# Tuning a nanobody against an HD domain protein, one substitution at a time

The target is an HD domain-containing protein from Acidobacteriota, and the chain shown may be only one domain of it. HD domains are named for the histidine and aspartate residues that typically hold a catalytic metal. The binder is a nanobody, a single antibody domain that makes contact mainly through three loops, CDR1, CDR2 and CDR3. Every structure and every outcome described here is a computer prediction; nothing was measured in a laboratory.

Target sequence: MALHHHGDVGEASYATVPHMVRIYSKLGVFDWHAFAIVACIELCRGERDNPPLPRWLEEDYSRAIHELAETGISQFLQLKDVEDVRAVLSILAIAKGARLHAKFLLEFTDDELLELESKL

Starting nanobody sequence: QVQLQESGGGLVQAGGSLRLSCAASGRTLSTYNMGWFRKAPGKEREFVAAILGITGVIYYADSVKGRFAFSRDNAKNTVYLQMNSLKPEDTAVYYCVARFFGRGSVRSAGAYDYWGQGTQVTVSS

Predicted structure:
């Protein structure tokens, strides 16, 4: 199954999250794409015209995010690139309900953060 | 997978305005970081403007701040660059760019995975 980047999300995108997490858990190597894609889907959920998460999917979807967060925790101290750290931290923030922090973690590189800091 | 098509370029007199459009196909890009770069003869590609897809934060090059306005229409999968108070120095080929996940500065050309073919803007004095 190919991992896809989506701008607008829908019920089909939400349904792919448990599948992507299951596939990722079997890979045996770190891959920031899984964290970035799942974070993007969750952070877009309920935005603009995107539909709500359907009730039949709620449990599997929530469990998948929790499982990805647990995997991220287990891999975290071995990460060397700040971008990989950002992707994992975004999922951890999502799992704990810190959505605004997750958006910034997902999108702001060090350069963007330094530029923002310079305007304070 | 992602194809970007610019339009709206042309010849305009100094002080005039143009609106560039960039339509994306292949994927919906509302969460992608989108931007504009330009290349004038004899110069390296220059950052013009960009938007972060999730937060909506917009960046401008100092040379265009206050004159250019970046906007996005997610329903049409299109971004725009409104260029006002145009100067001869704005003459360049303008490229639409996109990236999914930022692994380098939003202002760096090397940080973008997808590039349009470009549209020529010529500002006469």
């Amino acid at each position: 199954m190919a991992l896809h980047h989506h701008g607008d999300v829908g019920e089909a995108s939400y349904a792919t999250v448990p599948h992507m997490v299951r596939i990722y858990s079997k890979l045996g190597v770190f891959d920031w794409h899984a964290f970035a894609i799942v974070a993007c889907i969750e952070l877009c959920r309920g935005e603009r015209d995107n539909p709500p998460l359907p009730r039949w999917l709620e449990e599997d979807y929530s469990r998948a995010i929790h499982e990805l967060a647990e995997t991220g925790i287990s891999q975290f101290l071995q990460l060397k690139d700040v971008e990989d750290v950002r992707a994992v931290l975004s999922i951890l923030a999502i799992a704990k309900g810190a959505r605004l922090h997750a958006k910034f973690l997902l999108e702001f590189t060090d350069d963007e953060l330094l530029e923002l800091e310079s305007k304070l | 997978q992602v194809q970007l098509q610019e339009s709206g370029g042309g010849l305009v007199q100094a002080g005039g305005s143009l609106r560039l459009s960039c339509a994306a196909s292949g994927r919906t890009l509302s969460t992608y970081n989108m931007g504009w770069f330009r290349k004038a003869p004899g110069k390296e590609r220059e950052f013009v403007a960009a938007i972060l897809g999730i937060t909506g934060v917009i960046y401008y090059a100092d040379s265009v701040k206050g004159r250019f306005a970046f906007s996005r229409d997610n329903a049409k999968n299109t971004v725009y660059l409104q260029m006002n108070s145009l100067k001869p120095e704005d003459t360049a080929v303008y490229y639409c760019v996109a990236r999914f996940f930022g692994r380098g500065s939003v202002r760096s050309a090397g940080a973008y995975d997808y590039w349009g073919q470009g549209t020529q803007v010529t500002v006469s004095s």

Residues are numbered sequentially along each chain, not by an antibody scheme.

The modelled site is mostly helical. Target residues Trp32, Ala36, Cys40 and Cys44 offer a largely greasy strip, while Glu83, Asp84, Glu107, Asp111, Glu112 and Glu115 supply negative charge. Phe108 adds an aromatic patch in a loop. In the starting model, CDR1 lies near the cysteines, CDR2 runs along Lys103 to Phe108, and CDR3 reaches both the greasy strip and the acids. Each step below changes the working design, meaning the best design so far.

## Step 1: arginine for Thr31, aspartate for Ser105

This step puts arginine in place of Thr31 in CDR1, which packs against target Cys40 and Cys44, and aspartate in place of Ser105 in CDR3, which rests on target Asp111. Together they are predicted to be severely damaging, and the working design stays as it was. The model finds no reliable placement for either new side chain. One plausible factor is that Asp105 brings negative charge towards the target's own Asp111.

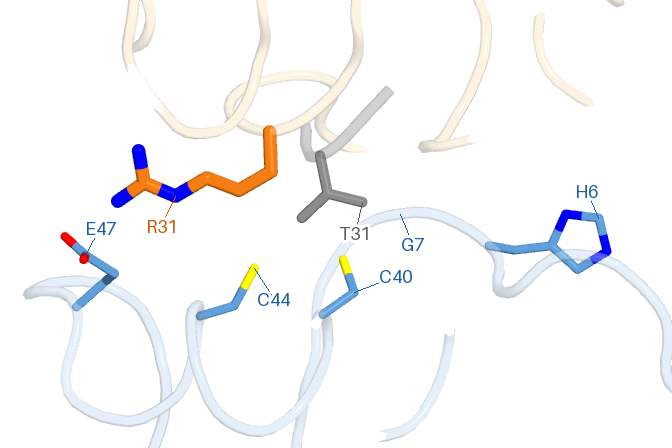
Arginine in place of Thr31, with the old side chain in gray, the new one in orange and target residues including Cys40, Cys44 and Glu47 in blue. Each close-up shows one of several predicted models, with close polar atoms joined by dashes; only those that persist from model to model count as bonds in the text.

## Step 2: valine for Leu52, alanine for Gly53, valine for Ile54

Three neighbours in CDR2 change: valine in place of Leu52, alanine in place of Gly53 and valine in place of Ile54. Leu52 packs on target Glu107 and Phe108, Gly53 makes a backbone hydrogen bond to Glu107, and Ile54 does both with Glu107 while also touching Lys103. Predicted affinity decreases steeply, so none is kept. The new contacts cannot be read with any assurance. Two of the side chains are shorter, which may cost packing.

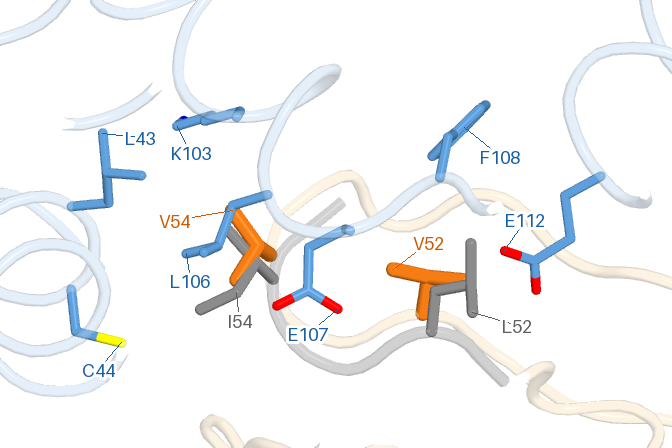
Valine in place of Leu52 and of Ile54, near target Lys103, Glu107 and Phe108.

## Step 3: phenylalanine for Leu52, phenylalanine for Tyr59

Phenylalanine now goes in place of both Leu52, which packs on target Glu107 and Phe108, and Tyr59, which packs on Glu112 and Glu115. The modelled interface improves, and both substitutions join the working design. Phe52 extends its contact to Glu112, and Phe59 adds Leu116. Elsewhere, binder Arg27 gains a salt bridge with target Asp8, while Val106 loses its packing on Glu112. The larger ring at position 52 probably covers more surface, though the pair was not separated.

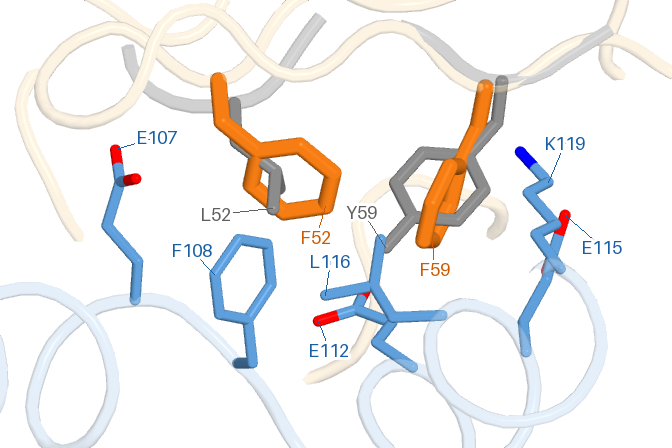
Phenylalanine in place of Leu52 and of Tyr59, near target Phe108, Glu112 and Leu116.

## Step 4: valine for Ile54, serine for Thr55

Here valine stands in place of Ile54, which packs on target Cys40, Lys103, Leu106 and Glu107, and serine in place of Thr55, which packs on Phe104, Glu107 and Phe108 and hydrogen-bonds to Glu107. The pair is expected to reduce affinity and is dropped. Val54 still finds Lys103 and Glu107, along with Leu43 and Cys44. Ser55 keeps its hydrogen bonds to Glu107 but not its packing. Each new side chain is a methyl group smaller, which may explain the loss.

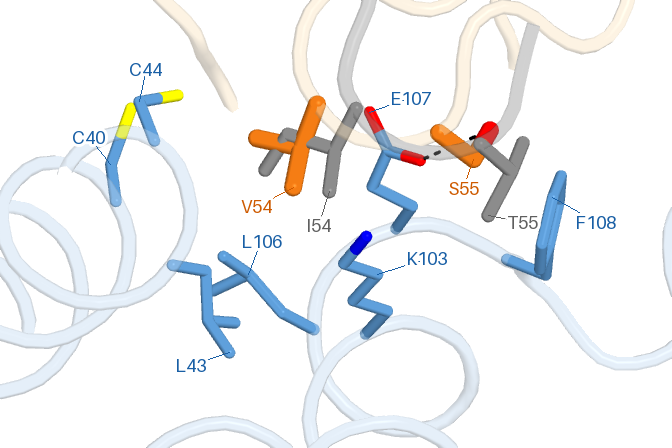
Valine in place of Ile54 and serine in place of Thr55, near target Lys103, Glu107 and Phe108.

## Step 5: methionine for Thr31, tyrosine for Phe59

Methionine is tried in place of Thr31, which packs on target Cys44, and tyrosine in place of Phe59, which packs on Glu112, Glu115 and Leu116. Computed binding goes down, and the working design is unchanged. Yet Met31 still touches Cys44, and Tyr59 keeps all its packing while its side chain gains a hydrogen bond to the backbone of Glu112. The contacts do not explain this result.

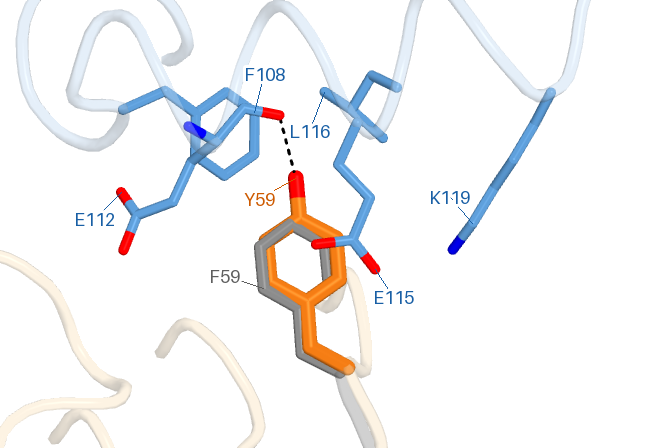
Tyrosine in place of Phe59, near target Glu112, Glu115 and Leu116.

## Step 6: tyrosine for Ser30, arginine for Gly53, methionine for Phe101

This step combines tyrosine in place of Ser30, arginine in place of Gly53 and methionine in place of Phe101. Ser30 touches target Arg48, Gly53 makes backbone hydrogen bonds to Arg48 and Glu107, and Phe101 packs on Trp32 and Ala36. The trio is predicted to be advantageous, and all three are carried forward. The binder shifts on the target. Tyr30 now packs on Asp8, Val9, Cys40 and Ile41, Arg53 forms salt bridges with Asp8 and Glu47, and Met101 sits against Cys40 and Leu106. Opposite charges at Arg53 likely help, but no single substitution can claim the gain.

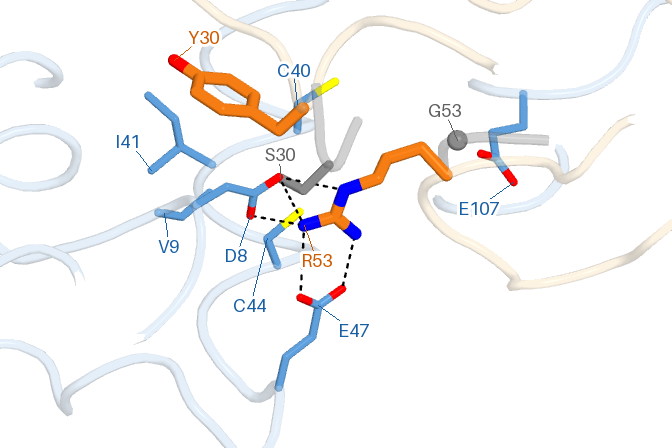
Tyrosine in place of Ser30 and arginine in place of Gly53, near target Asp8, Cys40, Ile41 and Glu47, with the old binder laid onto the new pose.

## Step 7: alanine for Gly102, glycine for Ser105

Two small CDR3 residues change: alanine in place of Gly102, whose backbone hydrogen-bonds to target Arg86, and glycine in place of Ser105, which has only marginal contact with Glu112. The pair is predicted to be tolerated, with affinity essentially level, so the working design stays. Ala102 keeps the backbone bond and touches Trp32, and Gly105 gains a backbone hydrogen bond to Glu112, while Thr31 loses Cys40. These small gains and losses may simply offset one another.

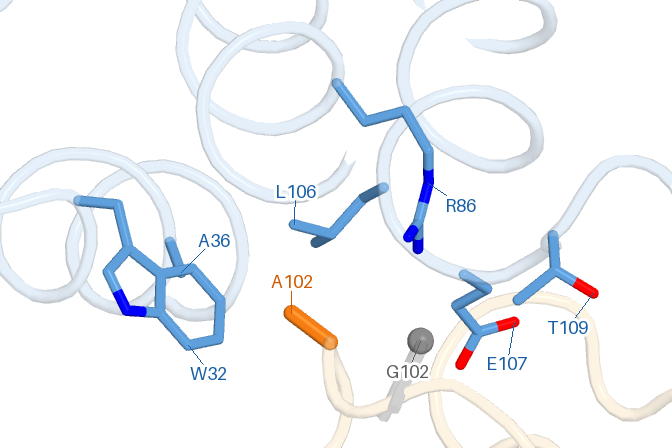
Alanine in place of Gly102, near target Trp32, Ala36 and Arg86.

## Step 8: leucine for Arg99, tyrosine for Ser105

Leucine takes the place of Arg99, which forms a salt bridge with target Glu112, and tyrosine the place of Ser105, still a marginal contact. Predicted affinity increases, and both enter the working design. Leu99 has no steady contact with the target, whereas Tyr105 packs on Asp111 and Glu112. Nearby, Arg103 gains a side-chain hydrogen bond to the backbone of Glu83. The broad tyrosine ring may more than repay the lost salt bridge, although the two were not tested apart.

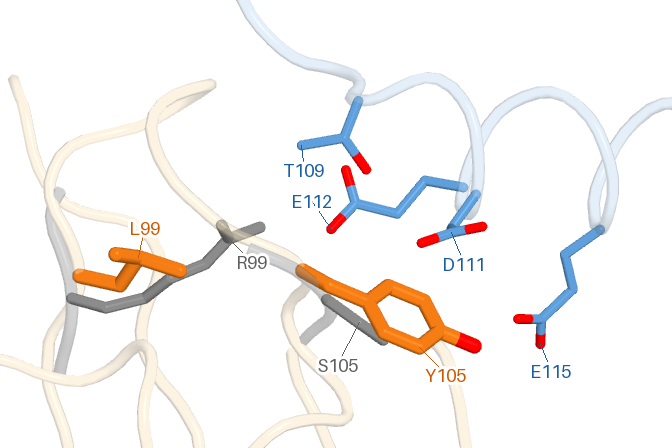
Leucine in place of Arg99 and tyrosine in place of Ser105, near target Asp111, Glu112 and Glu115.

## Step 9: tyrosine for Phe59, phenylalanine for Arg103

Tyrosine returns in place of Phe59, which packs on target Glu112, Glu115 and Leu116. Phenylalanine goes in place of Arg103, which packs on Trp32 and Glu83, hydrogen-bonds to the backbone of Glu83 and pairs with Asp84 in a salt bridge. The modelled interface deteriorates badly, and neither is kept. No dependable arrangement emerges for the new residues. Phenylalanine has no charge to offer Asp84, a likely part of the problem.

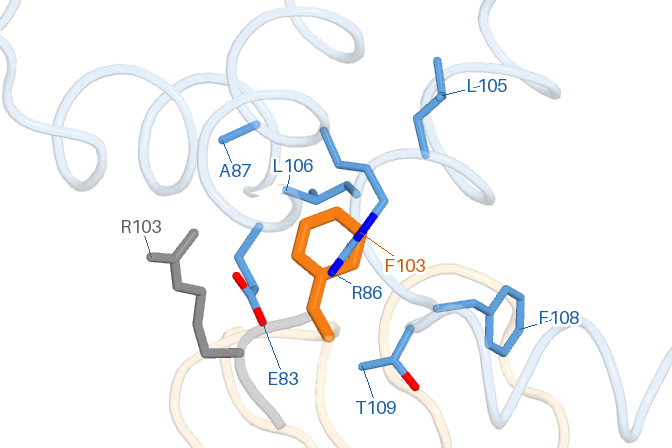
Phenylalanine in place of Arg103, near target Glu83, Arg86 and Leu106, with the variant laid onto the earlier design's pose.

## Step 10: leucine for Tyr30, tyrosine for Arg107

The substitutions are leucine in place of Tyr30, which packs on target Asp8, Val9, Cys40 and Ile41, and tyrosine in place of Arg107, which forms a salt bridge with Glu115. They are expected to reduce affinity, so the working design holds. Leu30 reaches Val9, Cys40 and Cys44 but not Asp8 or Ile41. Tyr107 packs on Glu115 and hydrogen-bonds to it. Swapping a salt bridge for a neutral contact may weaken the hold there.

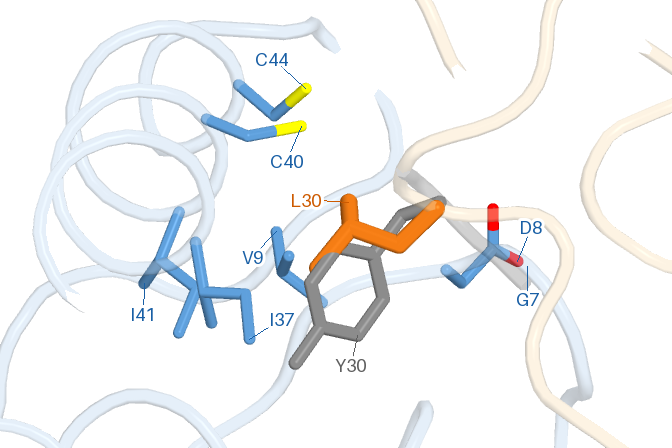
Leucine in place of Tyr30, near target Asp8, Val9, Cys40 and Ile41.

## Step 11: histidine for Gly102, phenylalanine for Tyr105

Histidine is placed at Gly102, whose backbone bonds to target Arg86, and phenylalanine in place of Tyr105, which packs on Asp111 and Glu112. Computed binding goes down, and both are set aside. That happens even though His102 gains many contacts, including Ala36, Glu83 and Leu106, and Phe105 keeps the same two neighbours as tyrosine. Thr31, Met101 and Arg103 each lose a contact, so crowding from the larger residue at 102 is a possible cause, not an established one.

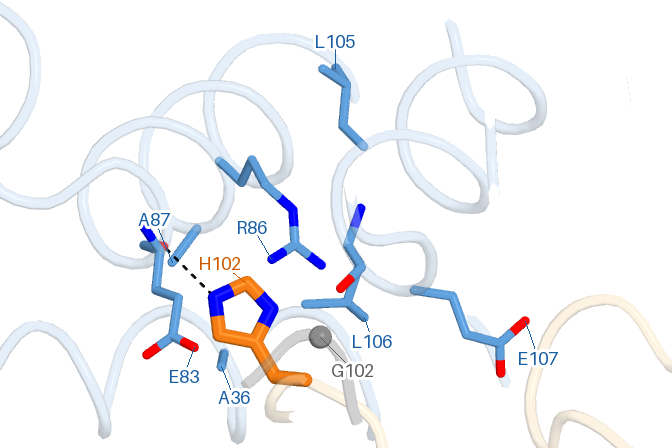
Histidine in place of Gly102, near target Ala36, Glu83, Arg86 and Leu106.

## Step 12: tyrosine for Arg53, isoleucine for Gly102

Now tyrosine stands in place of Arg53, which forms salt bridges with target Asp8 and Glu47, and isoleucine in place of Gly102, with its backbone bond to Arg86. The combination is predicted to be damaging and is not adopted. Tyr53 hydrogen-bonds to Asp8 and packs on Cys44 and Arg48, while Ile102 packs on Trp32, Glu83, Arg86 and Ala87. Without a positive charge, Tyr53 cannot replace the two salt bridges, which probably matters.

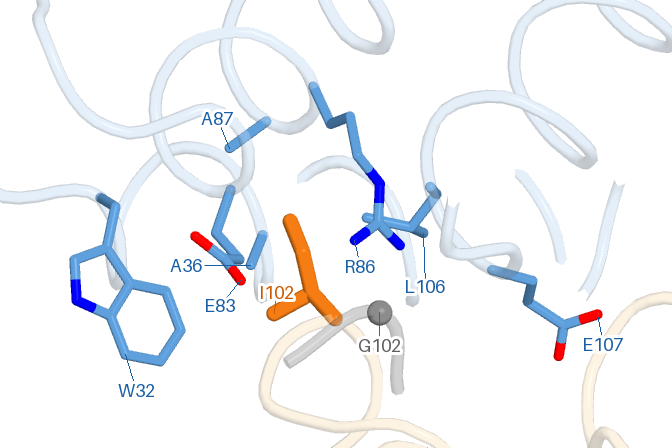
Isoleucine in place of Gly102, near target Trp32, Glu83, Arg86 and Ala87.

## Step 13: glycine for Arg53, alanine for Thr55

Glycine goes in place of Arg53, the partner of target Asp8 and Glu47, and alanine in place of Thr55, which packs on Phe108 and hydrogen-bonds to Glu107 through both backbone and side chain. Predicted affinity decreases sharply, and the working design is retained. Both backbone bonds to Glu107 survive, as does packing on Phe108, but the salt bridges and the threonine side-chain bond vanish. Losing those polar links together is the likeliest reason.

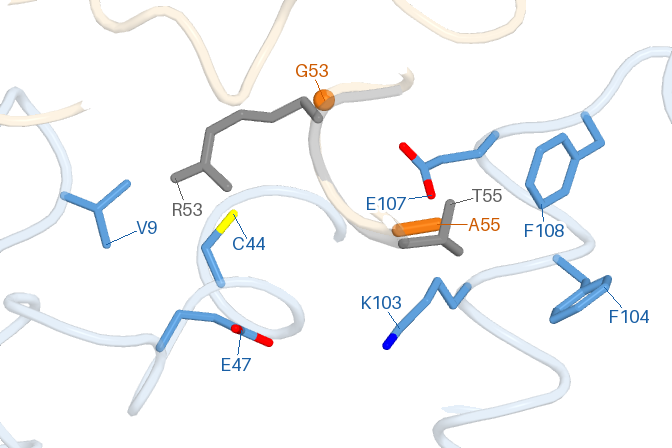
Glycine in place of Arg53 and alanine in place of Thr55, near target Glu47, Glu107 and Phe108.

## Step 14: arginine for Phe52, leucine for Val106

Arginine is tried in place of Phe52, which packs on target Glu107, Phe108 and Glu112, and leucine in place of Val106, which packs on Glu112 and makes a backbone hydrogen bond to it. The modelled interface deteriorates, and neither is carried on. Arg52 gains a salt bridge with Glu112 and a side-chain hydrogen bond to the backbone of Glu107; Leu106 simply repeats the valine's contacts. Charge at position 52 seems not to make up for the lost aromatic ring.

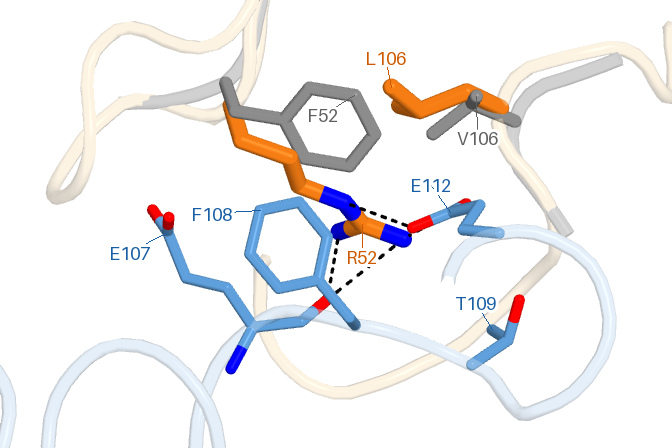
Arginine in place of Phe52 and leucine in place of Val106, near target Glu107, Phe108 and Glu112.

## Step 15: proline for Phe52, glutamate for Tyr105

Proline takes the place of Phe52, with its packing on target Glu107, Phe108 and Glu112, and glutamate the place of Tyr105, which packs on Asp111 and Glu112. The pair is expected to reduce affinity heavily and is discarded. Pro52 touches only Glu107. Glu105 hydrogen-bonds to Thr109 but sits close to Asp111 and Glu112, where like charges probably repel.

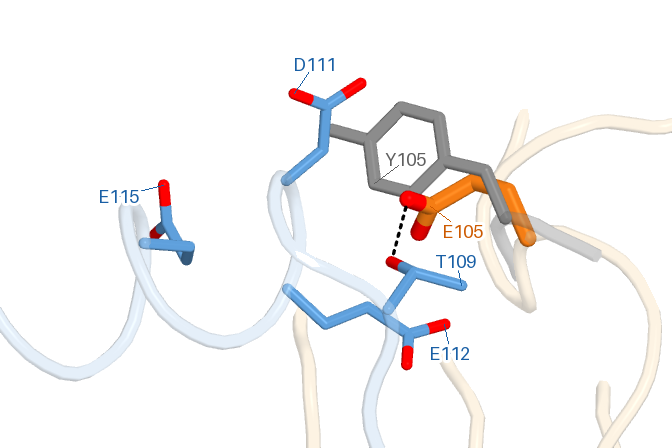
Glutamate in place of Tyr105, near target Thr109, Asp111 and Glu112.

## Step 16: asparagine for Thr31, tyrosine for Arg103

Asparagine replaces Thr31, which packs on target Cys40, and tyrosine goes in place of Arg103, with its links to Trp32, Glu83 and Asp84. Computed binding goes down by a large margin, so the working design stands. The binder shifts: Asn31 hydrogen-bonds to Asn50, Tyr103 packs on Ala36, Cys40 and Leu106, and Tyr30 loses Val9, Cys40 and Ile41. The missing positive charge opposite Asp84 may contribute.

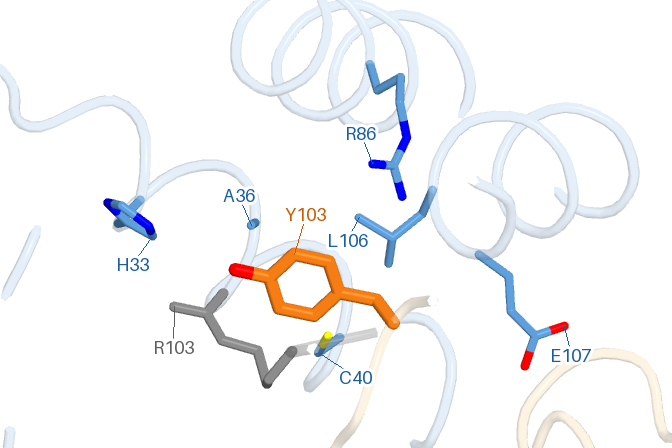
Tyrosine in place of Arg103, near target Ala36, Cys40, Arg86 and Leu106, with the old binder laid onto the new pose.

## Step 17: lysine for Arg53, serine for Phe59, leucine for Phe100

This step sets lysine in place of Arg53, serine in place of Phe59 and leucine in place of Phe100. Arg53 pairs with target Asp8 and Glu47, Phe59 packs on Glu112, Glu115 and Leu116, and Phe100 packs on Trp32, Ala36 and Ile37. Together they are predicted to be severely damaging, and none is kept. Lys53 holds Asp8 but not Glu47, Ser59 has no steady contact, and Leu100 makes only faint contact with Trp32 and His33. The loss of two aromatic rings is a probable cause.

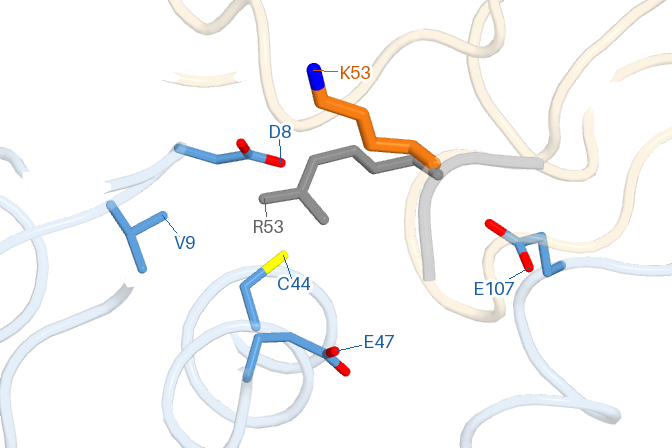
Lysine in place of Arg53, near target Asp8, Glu47 and Glu107.

## Step 18: valine for Tyr30, tyrosine for Gly102

Valine goes in place of Tyr30, which packs on target Asp8, Val9, Cys40 and Ile41, and tyrosine in place of Gly102, which offers its backbone to Arg86. Predicted affinity decreases, and the working design is left alone. Val30 touches Val9, Cys40 and Cys44. Tyr102 packs on His33, Ala36 and Glu83, but Phe100 loses Trp32 and Ala36, and Arg103 loses Trp32. The bulk at 102 may be displacing its neighbours.

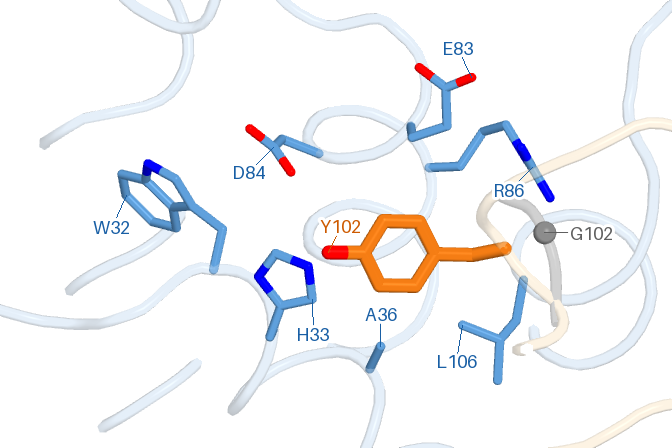
Tyrosine in place of Gly102, near target Trp32, Ala36, Glu83 and Arg86.

## The overall best design

The best design is the one reached at step 8. It carries Tyr30, Phe52, Arg53, Phe59, Leu99, Met101 and Tyr105, and its predicted affinity is far higher than the starting nanobody's.

Final nanobody sequence: QVQLQESGGGLVQAGGSLRLSCAASGRTLYTYNMGWFRKAPGKEREFVAAIFRITGVIFYADSVKGRFAFSRDNAKNTVYLQMNSLKPEDTAVYYCVALFMGRGYVRSAGAYDYWGQGTQVTVSS

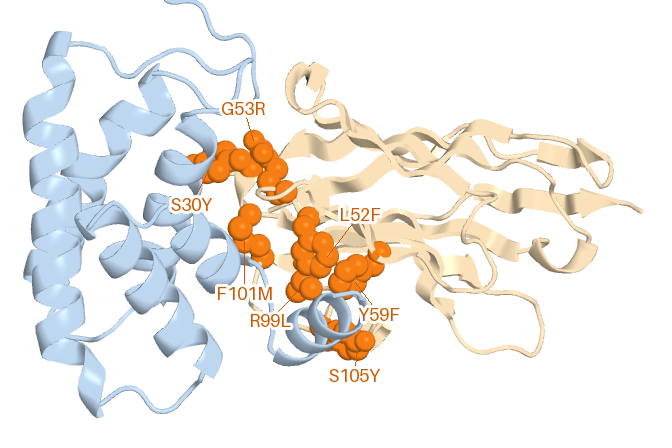
The whole final complex, with the target in pale blue, the binder in pale orange and the side chains that differ from the start as orange spheres.

## What this target wants from a binder

The predictions favor aromatic side chains at several binder positions. At 52, phenylalanine fares better than leucine, valine, arginine or proline, always with other changes alongside. Phenylalanine also suits 59, packing by Glu112, Glu115 and Leu116; tyrosine there keeps those contacts yet appears only in losing combinations. Tyr30 outdoes leucine and valine, and Phe100 fills the greasy strip.

Positive charge belongs opposite the acids. Arg53 faces Asp8 and Glu47, and tyrosine, glycine and lysine all accompany losses there. Arg103 faces Asp84, and both aromatic replacements come with large drops. Arg107 appears useful beside Glu115. Charge is not a cure-all, though: Leu99 replaces a salt-bridging arginine in an improved design.

At 105, tyrosine is favored, while aspartate and glutamate, close to the target's acids, accompany large losses. Ile54 and Thr55 look best left alone, since they combine packing with hydrogen bonds to Glu107. Thr31 is also best kept, though its replacements were never tested singly.

Gly102 needs mainly its backbone. Alanine is tolerated, but histidine, isoleucine and tyrosine all coincide with losses despite added contacts. More contacts, then, do not guarantee stronger predicted binding. Because every step changed at least two residues, these preferences are leads to test one at a time.